Biochemist: The site on this putative endonuclease from Peptococcus mixes greasy strands with charged side chains and exposed backbone. How can a minibinder cover the former while satisfying the latter?

Target: MRLLKGEGQRIVARNFAVRDGEIDIISRTKDTLIFTEVRARKFGAMVRPEDTVDARKQAKIRRTAQAWLLQHPTELACRFDVVACYEGADGSLALEYYKDAF

Starting binder: SEDLRGAPVSVEDFRRVAESGDYDRDRIARRAGLSPERLDLIADQAVELAENMADADGRVEVEVFEVAFEIAGLSADDAREVASAIAREVLQ

Co-folded model of the target and the binder:
Amino acid sequence: MRLLKGEGQRIVARNFAVRDGEIDIISRTKDTLIFTEVRARKFGAMVRPEDTVDARKQAKIRRTAQAWLLQHPTELACRFDVVACYEGADGSLALEYYKDAF
Amino acid sequence: SEDLRGAPVSVEDFRRVAESGDYDRDRIARRAGLSPERLDLIADQAVELAENMADADGRVEVEVFEVAFEIAGLSADDAREVASAIAREVLQ
Repeated sequence: MRLLKGEGQRIVARNFAVRDGEIDIISRTKDTLIFTEVRARKFGAMVRPEDTVDARKQAKIRRTAQAWLLQHPTELACRFDVVACYEGADGSLALEYYKDAF
Repeated sequence: SEDLRGAPVSVEDFRRVAESGDYDRDRIARRAGLSPERLDLIADQAVELAENMADADGRVEVEVFEVAFEIAGLSADDAREVASAIAREVLQ
């Protein structure tokens, strides 16, 4: 029936921080632990979604995730997602969600 | 009064309640320092985010909406209040 469909995400932690990094959302499905970075954007700032988190920021997020995993060992596969949120000139709000972004 | 954590909530039903304003919308907006119309825009974004985190049946736990509202710009307290208010309407 639903054997091939993914499960919804459950929140594990928010705003996990260590000295040199932070992760906005940690969530999980049945088989995956997901680290999500949230990026605020202004209207008209057209950058490709995968380009909104540069290599230095990506490395920082990976190190922060490693710190989490040391404290919370798991057998889940790990994934990094990105959310881009922005406000349009007319006050509209928009969101782009990028699964497995880096 | 009710522990809503862990209860699955339909994103479609949540959207419907949020769009209709059939919850404590005007009071929550006022306490957050927002117009009701601005809260509606924030709710639309929060619902869109939650939809990306939903299961195959289009459902999430209430905590997903809390996080989504916080990401969309509400304080943690206001995010919990609005997510709970709307989820309560959906689940009754």

Structural biologist: It starts with helices 3 and 4 against the strands. Every structure and outcome here is computed, not measured.

Biochemist: Predicted binding after M53Q/E70Y/A76D: up, down or flat?

Structural biologist: Far down, with no reliable placement. Binder Met53 lay against target Gln9, and binder Glu70 formed a salt bridge with target Arg14. Losing that charge pair may contribute.

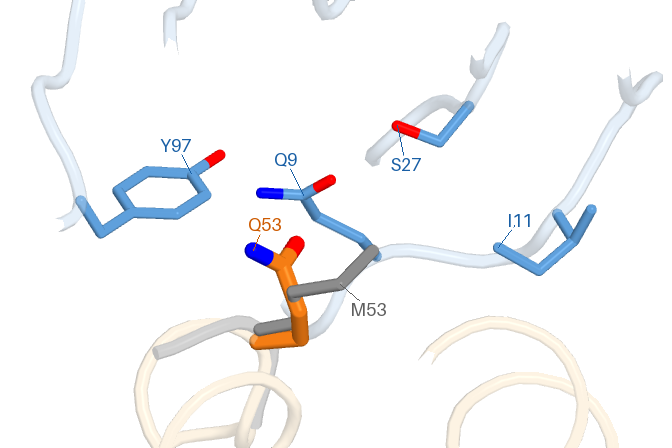
M53Q overlaid on the earlier pose near target Gln9 and Ile11, with old side chains gray, new ones orange and target residues blue. Each close-up shows one of several predicted models, with close polar atoms joined by dashes; the text follows the consensus of the predictions, so the two can differ.

Biochemist: If we make R38Y/E48L/E66D/E70I, do we lose predicted affinity?

Structural biologist: Yes, heavily, and the docking is uncertain. Isoleucine cannot pair with target Arg14, and the binder gives up Arg38, which hydrogen-bonded to the backbone of target Gly91.

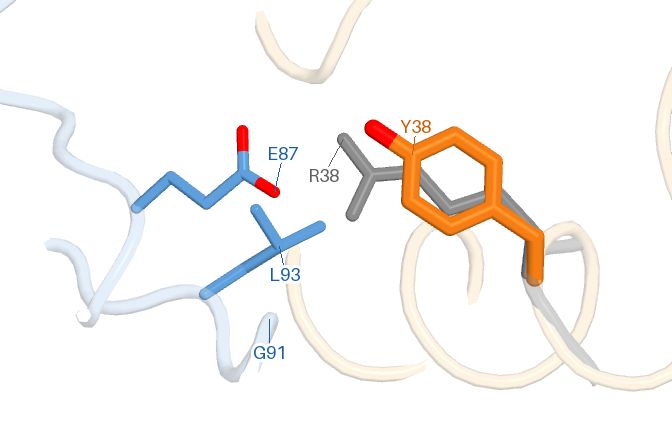
R38Y overlaid on the earlier pose near target Glu87, Gly91 and Leu93.

Biochemist: Does L41A/Q45N/E48R/E61R retain less modelled affinity than the incumbent?

Structural biologist: Yes, much less, with no dependable pose. Binder Glu61 paired with target Arg10, which an arginine might repel. Asparagine also shortens binder Gln45, which reached target Leu93.

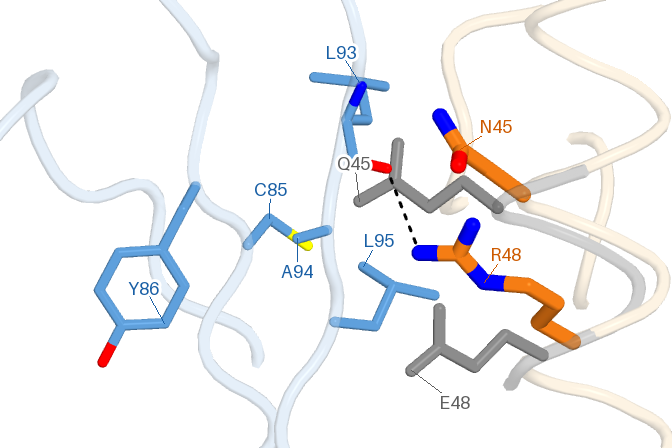
Q45N and E48R near target Leu93 and Leu95.

Biochemist: After R38H/E48W/L49R/E70K, does predicted binding go down?

Structural biologist: Yes, steeply, and no pose is trustworthy. Binder Leu49 nestled among target Val83, Leu95 and Tyr97, probably a poor home for a charge. Binder Lys70 would also face positive target Arg14.

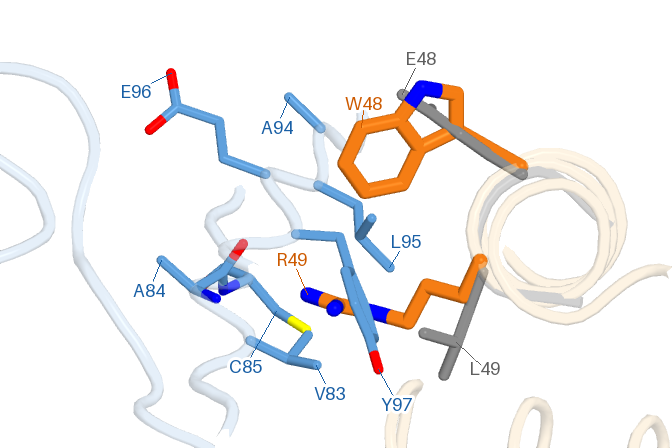
L49R and E48W overlaid on the earlier pose near target Val83, Leu95 and Tyr97.

Biochemist: R38Q/E48Y/V64H/E66D and the incumbent should bind about equally. True or false?

Structural biologist: False; the variant is predicted to bind far worse, without a settled pose. Binder Val64 touched target Ile11, where a larger, polar histidine may fit badly. Binder Arg38 is gone too.

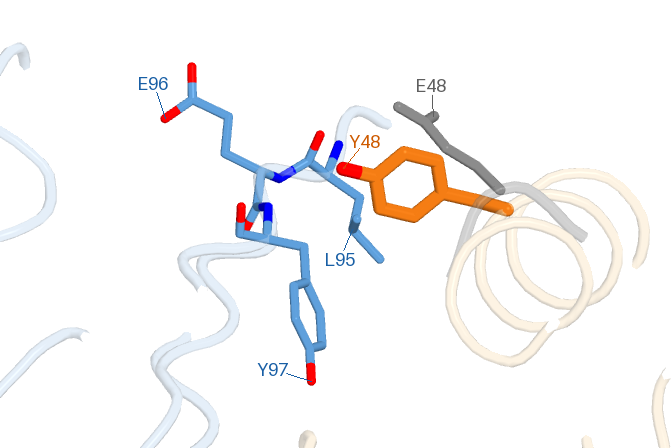
E48Y overlaid on the earlier pose near target Leu95, Glu96 and Tyr97.

Biochemist: Which way does the prediction move with R38Y/I42T/E48G/E66V?

Structural biologist: Sharply down, with placement unresolved. Among the replaced binder residues, only Arg38 made a firm contact, though glycine at 48 could also loosen helix 3.

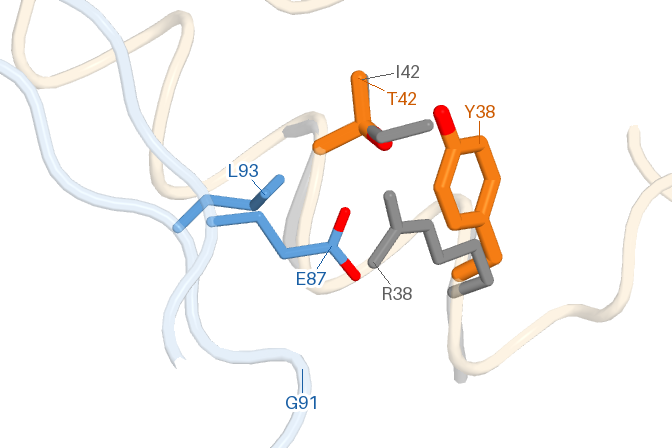
R38Y and I42T overlaid on the earlier pose near target Glu87, Gly91 and Leu93.

Biochemist: Does L41F/D55N/A56V cost predicted affinity?

Structural biologist: Yes, a great deal. Binder Phe41 gains target Leu93, and binder Asn55 adds target Gly6 to its Glu7 contact. Binder Ala56 touched target Lys5, whereas valine only grazes Gly6. These changes hardly explain so large a drop.

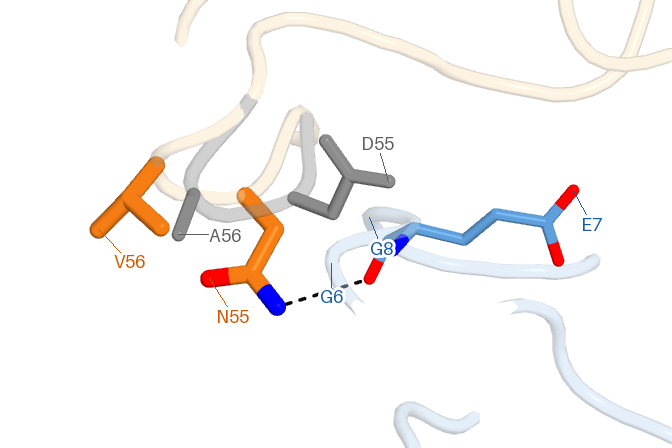
D55N and A56V near target Gly6, Glu7 and Gly8, with the old binder overlaid on the new pose.

Biochemist: Is N52V/M53L/V64Y expected to hold less affinity than the incumbent?

Structural biologist: Yes, far less, and it docks unreliably. Binder Asn52, Met53 and Val64 met target Tyr97, Gln9 and Ile11, respectively. Tyrosine may be too bulky for valine's place.

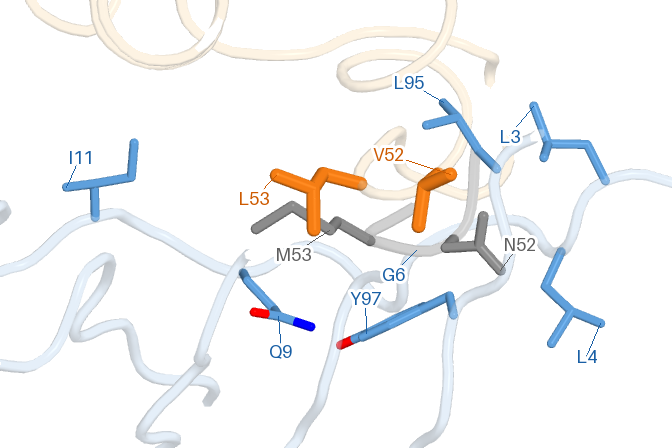
N52V and M53L near target Gln9, Ile11 and Tyr97.

Biochemist: Does modelled binding fall after Q45F/M53F/E61Q?

Structural biologist: No, it rises, and this becomes the incumbent. Binder Gln45 reached only target Leu93; phenylalanine also covers Cys85, Ala94 and Leu95. Binder Phe53 keeps the backbone hydrogen bond with target Gln9 and adds Ile11, while binder Asn52 gains a hydrogen bond to Gln9. Burying more greasy surface plausibly outweighs losing the salt bridge to target Arg10 and binder Leu49's contact with target Tyr97.

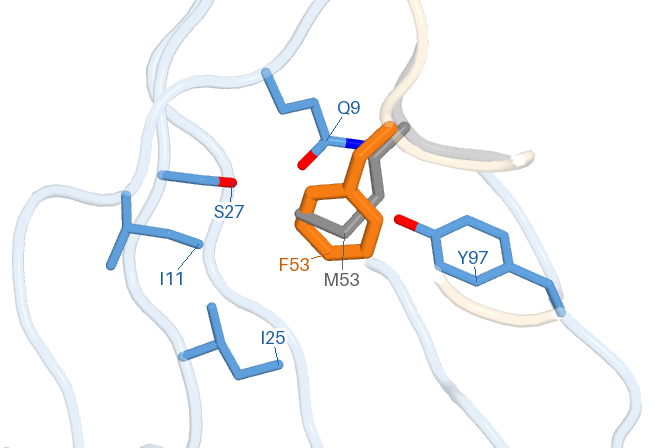
M53F near target Gln9, Ile11 and Ile25.

Biochemist: Claim: P8I/E48R/N52H/E66L leaves predicted binding about equal.

Structural biologist: False; it improves, and these replacements carry forward too. Unlike proline, binder Ile8 contacts target Arg2, Leu3 and Leu4. Binder Arg48 trades contact with target Leu95 for a hydrogen bond to Leu93's backbone. Binder His52 preserves asparagine's contacts, and Leu66 stays off the interface. Binder Phe53 now reaches target Ile25, and binder Asp55 bonds to the backbone of target Lys5. No single replacement can take the credit.

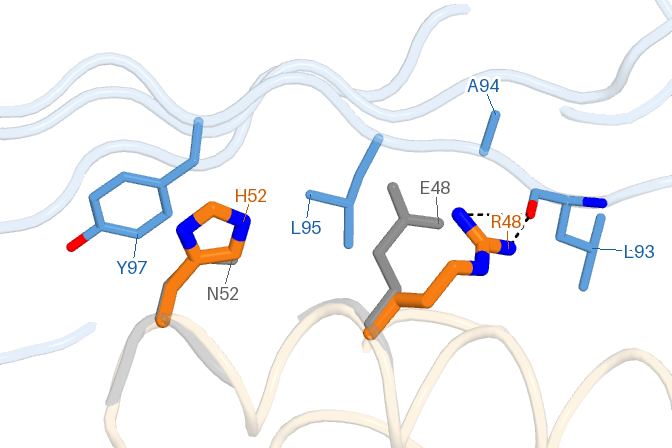
N52H and E48R near target Leu93, Leu95 and Tyr97.

Biochemist: Up, down or flat for I42K/L49I/E70T?

Structural biologist: Down, by prediction. Binder Lys42 loses target Leu93, binder Ile49 keeps target Leu95 but loses Val83, and binder Thr70 abandons target Arg14. Both hydrophobic cover and charge pairing shrink.

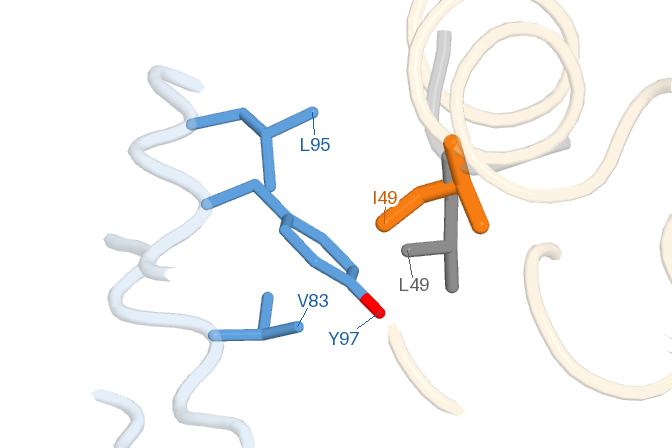
L49I near target Val83, Leu95 and Tyr97.

Biochemist: Would we lose affinity with F53K/D55N/E70D?

Structural biologist: Yes, the predicted loss is large and the pose uncertain. Lysine brings charge where binder Phe53 covered target Ile11 and Ile25. Binder Asp70 stays acidic but may be too short for target Arg14.

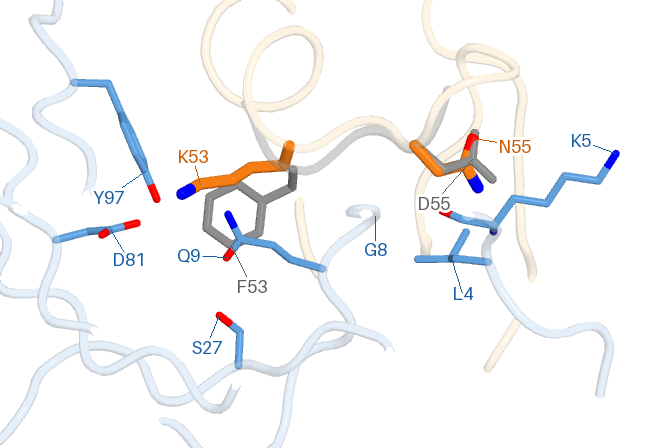
F53K and D55N overlaid on the earlier pose near target Leu4, Lys5 and Gln9.

Biochemist: Does R15E/L41R/R48N/L49F retain less predicted affinity?

Structural biologist: No, about the same, so the incumbent stays. Binder Phe49 keeps target Val83 and Leu95 and adds Ile25. That may offset binder Asn48 losing the backbone bond to target Leu93, and binder Val67 leaving target Ile11.

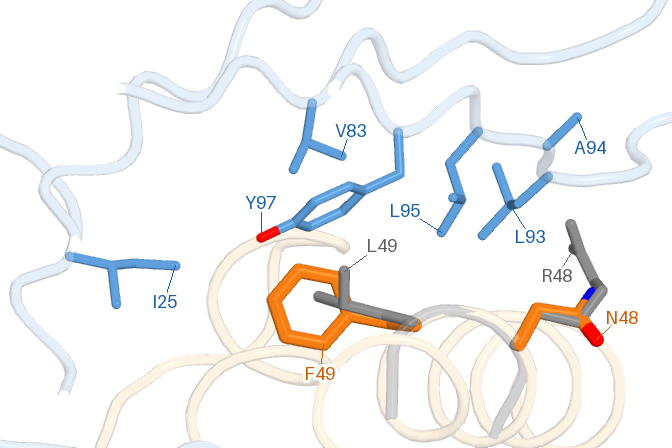
L49F and R48N near target Ile25, Val83, Leu93 and Leu95.

Biochemist: With R38Q/L41I/Q61M/V67F, is computed binding going down?

Structural biologist: Yes, greatly. Binder Gln38 loses arginine's backbone bond to target Gly91 and its salt bridge, in this incumbent, with Glu87. Binder Phe67 meets the same residues as valine, while binder Phe53 loses target Ile25, perhaps through crowding. Binder Met61 adds target Leu4, without rescuing the variant.

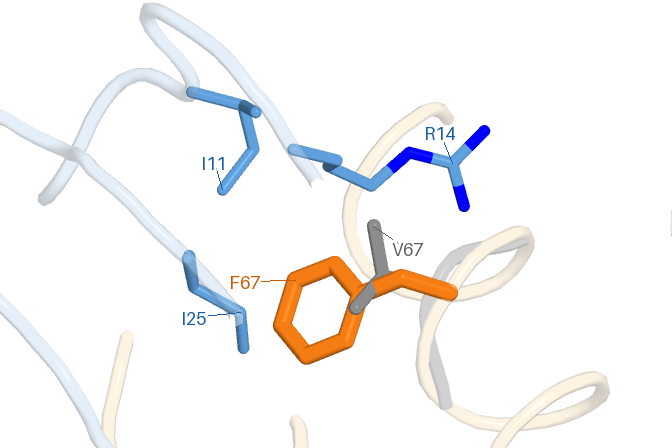
V67F near target Ile11, Arg14 and Ile25.

Biochemist: True or false: R48L/R59E/V64M matches the incumbent?

Structural biologist: False; predicted binding is far weaker, and the pose moves. Binder Leu48 touches target Leu95, but its side chain cannot hydrogen-bond to Leu93. Binder Glu59 removes a like-charge encounter with target Arg2, yet forms no salt bridge. Binder Met64 still meets target Ile11.

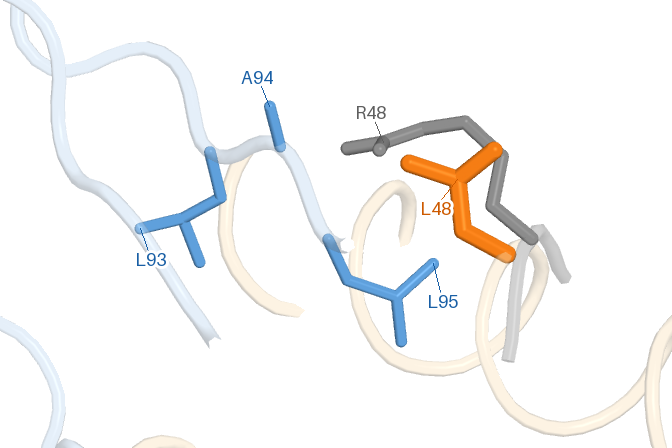
R48L near target Leu93, Ala94 and Leu95.

Biochemist: Where does R48Y/H52T/R59E/I71V take predicted binding?

Structural biologist: Far down. Binder Tyr48, Thr52 and Asp55 lack the incumbent's hydrogen bonds to target Leu93, Gln9 and Lys5, respectively, which may together explain it. Binder Val71 still touches target Val38.

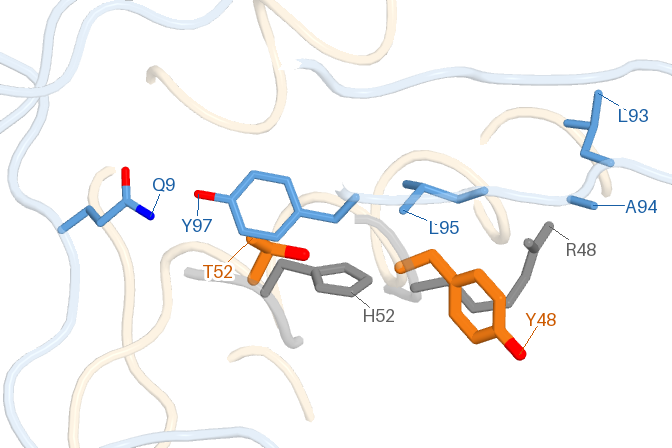
H52T and R48Y near target Gln9, Leu93 and Tyr97.

Biochemist: Do we give up modelled affinity with A54E/E63D/I71L?

Structural biologist: Yes, it falls. Shortened to aspartate, binder residue 63 only brushes target Ile11, while binder Leu71 keeps target Val38. Binder Asp55 loses target Lys5, possibly because neighboring binder Glu54 disturbs the loop.

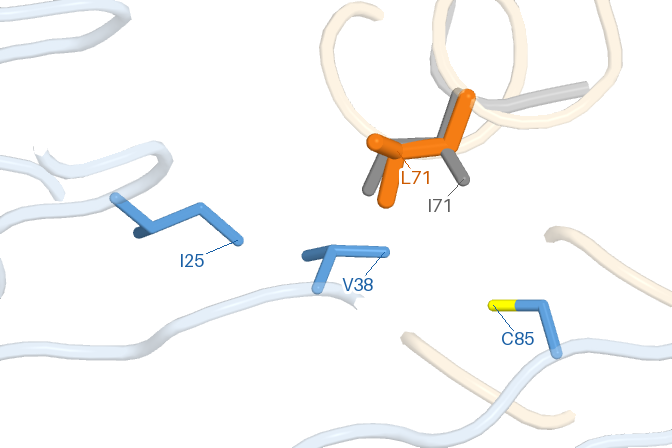
I71L near target Ile25, Val38 and Cys85.

Biochemist: Does F53L/D55N/A72K keep less predicted affinity?

Structural biologist: Yes, much less, and the binder repositions. Its Leu53 touches target Tyr97 instead of Gln9, Ile11 and Ile25, and its Asn55 leaves target Leu4 and Lys5 for Gly8. Leucine may not fill the ring's space.

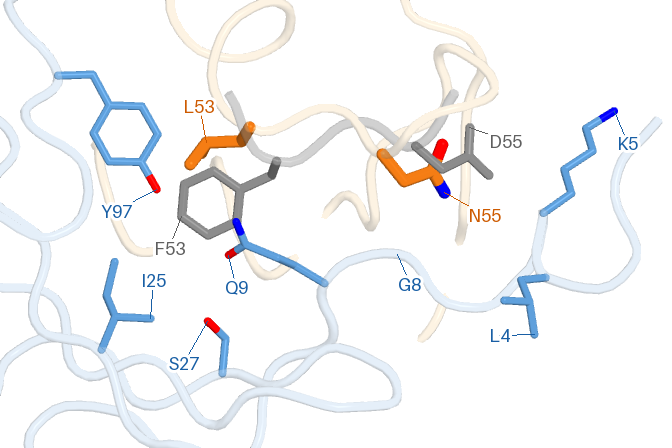
F53L and D55N near target Lys5, Gly8, Gln9 and Tyr97.

Biochemist: Does expected binding drop after L41A/F53K/V67I?

Structural biologist: Yes, severely, with no credible placement. Lysine again replaces binder Phe53 beside greasy target Ile11 and Ile25. I suspect that more than the modest enlargement of binder Val67, though neither is isolated.

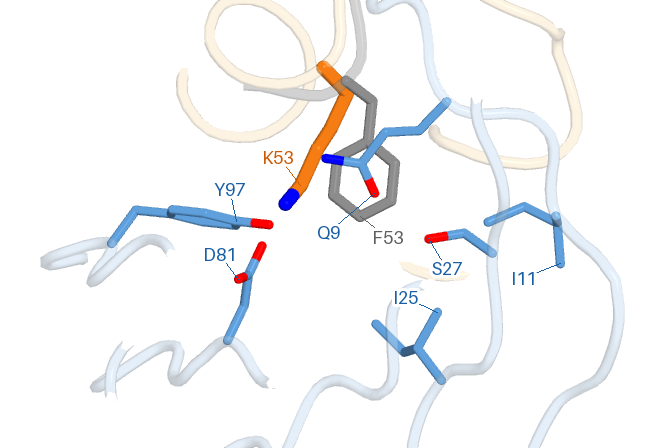
F53K overlaid on the earlier pose near target Gln9, Ile11 and Ile25.

Biochemist: Which design comes out best?

Structural biologist: The one combining Q45F/M53F/E61Q with P8I/E48R/N52H/E66L. It is predicted to bind far better than the start, with a confidently modelled interface.

Final binder: SEDLRGAIVSVEDFRRVAESGDYDRDRIARRAGLSPERLDLIADFAVRLAEHFADADGRVQVEVFLVAFEIAGLSADDAREVASAIAREVLQ

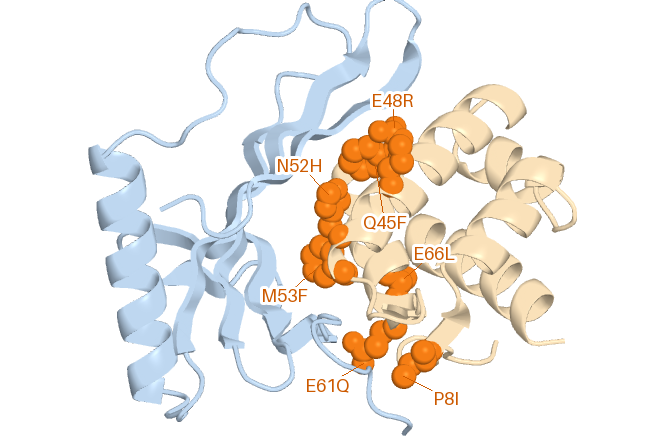
The final complex, with the target pale blue, the binder pale orange and side chains differing from the start as orange spheres.

Biochemist: So what does this target want?

Structural biologist: The predictions favor a hydrophobic center: binder Phe45 over target Cys85, Leu93 and Leu95, binder Phe53 against target Ile11 and Ile25, and leucine or perhaps phenylalanine at binder 49 by target Val83. Compact binder valines at 64 and 67 suit target Ile11, while binder Ile8 covers the target's N-terminus and binder Ile71 meets target Val38.

Around that center, they favor polar partners: binder Arg38 for target Glu87 and Gly91, binder Glu70 for target Arg14, and binder Asp55 and Asp57 for target Lys5. Binder Arg48 and His52 add hydrogen bonds, though Arg48 appears replaceable in some settings.

They disfavor charges at binder 49 or 53, larger residues at 64 or 67, and giving up Arg38, Asp55 or Glu70. Because replacements always come in groups, each preference remains an inference.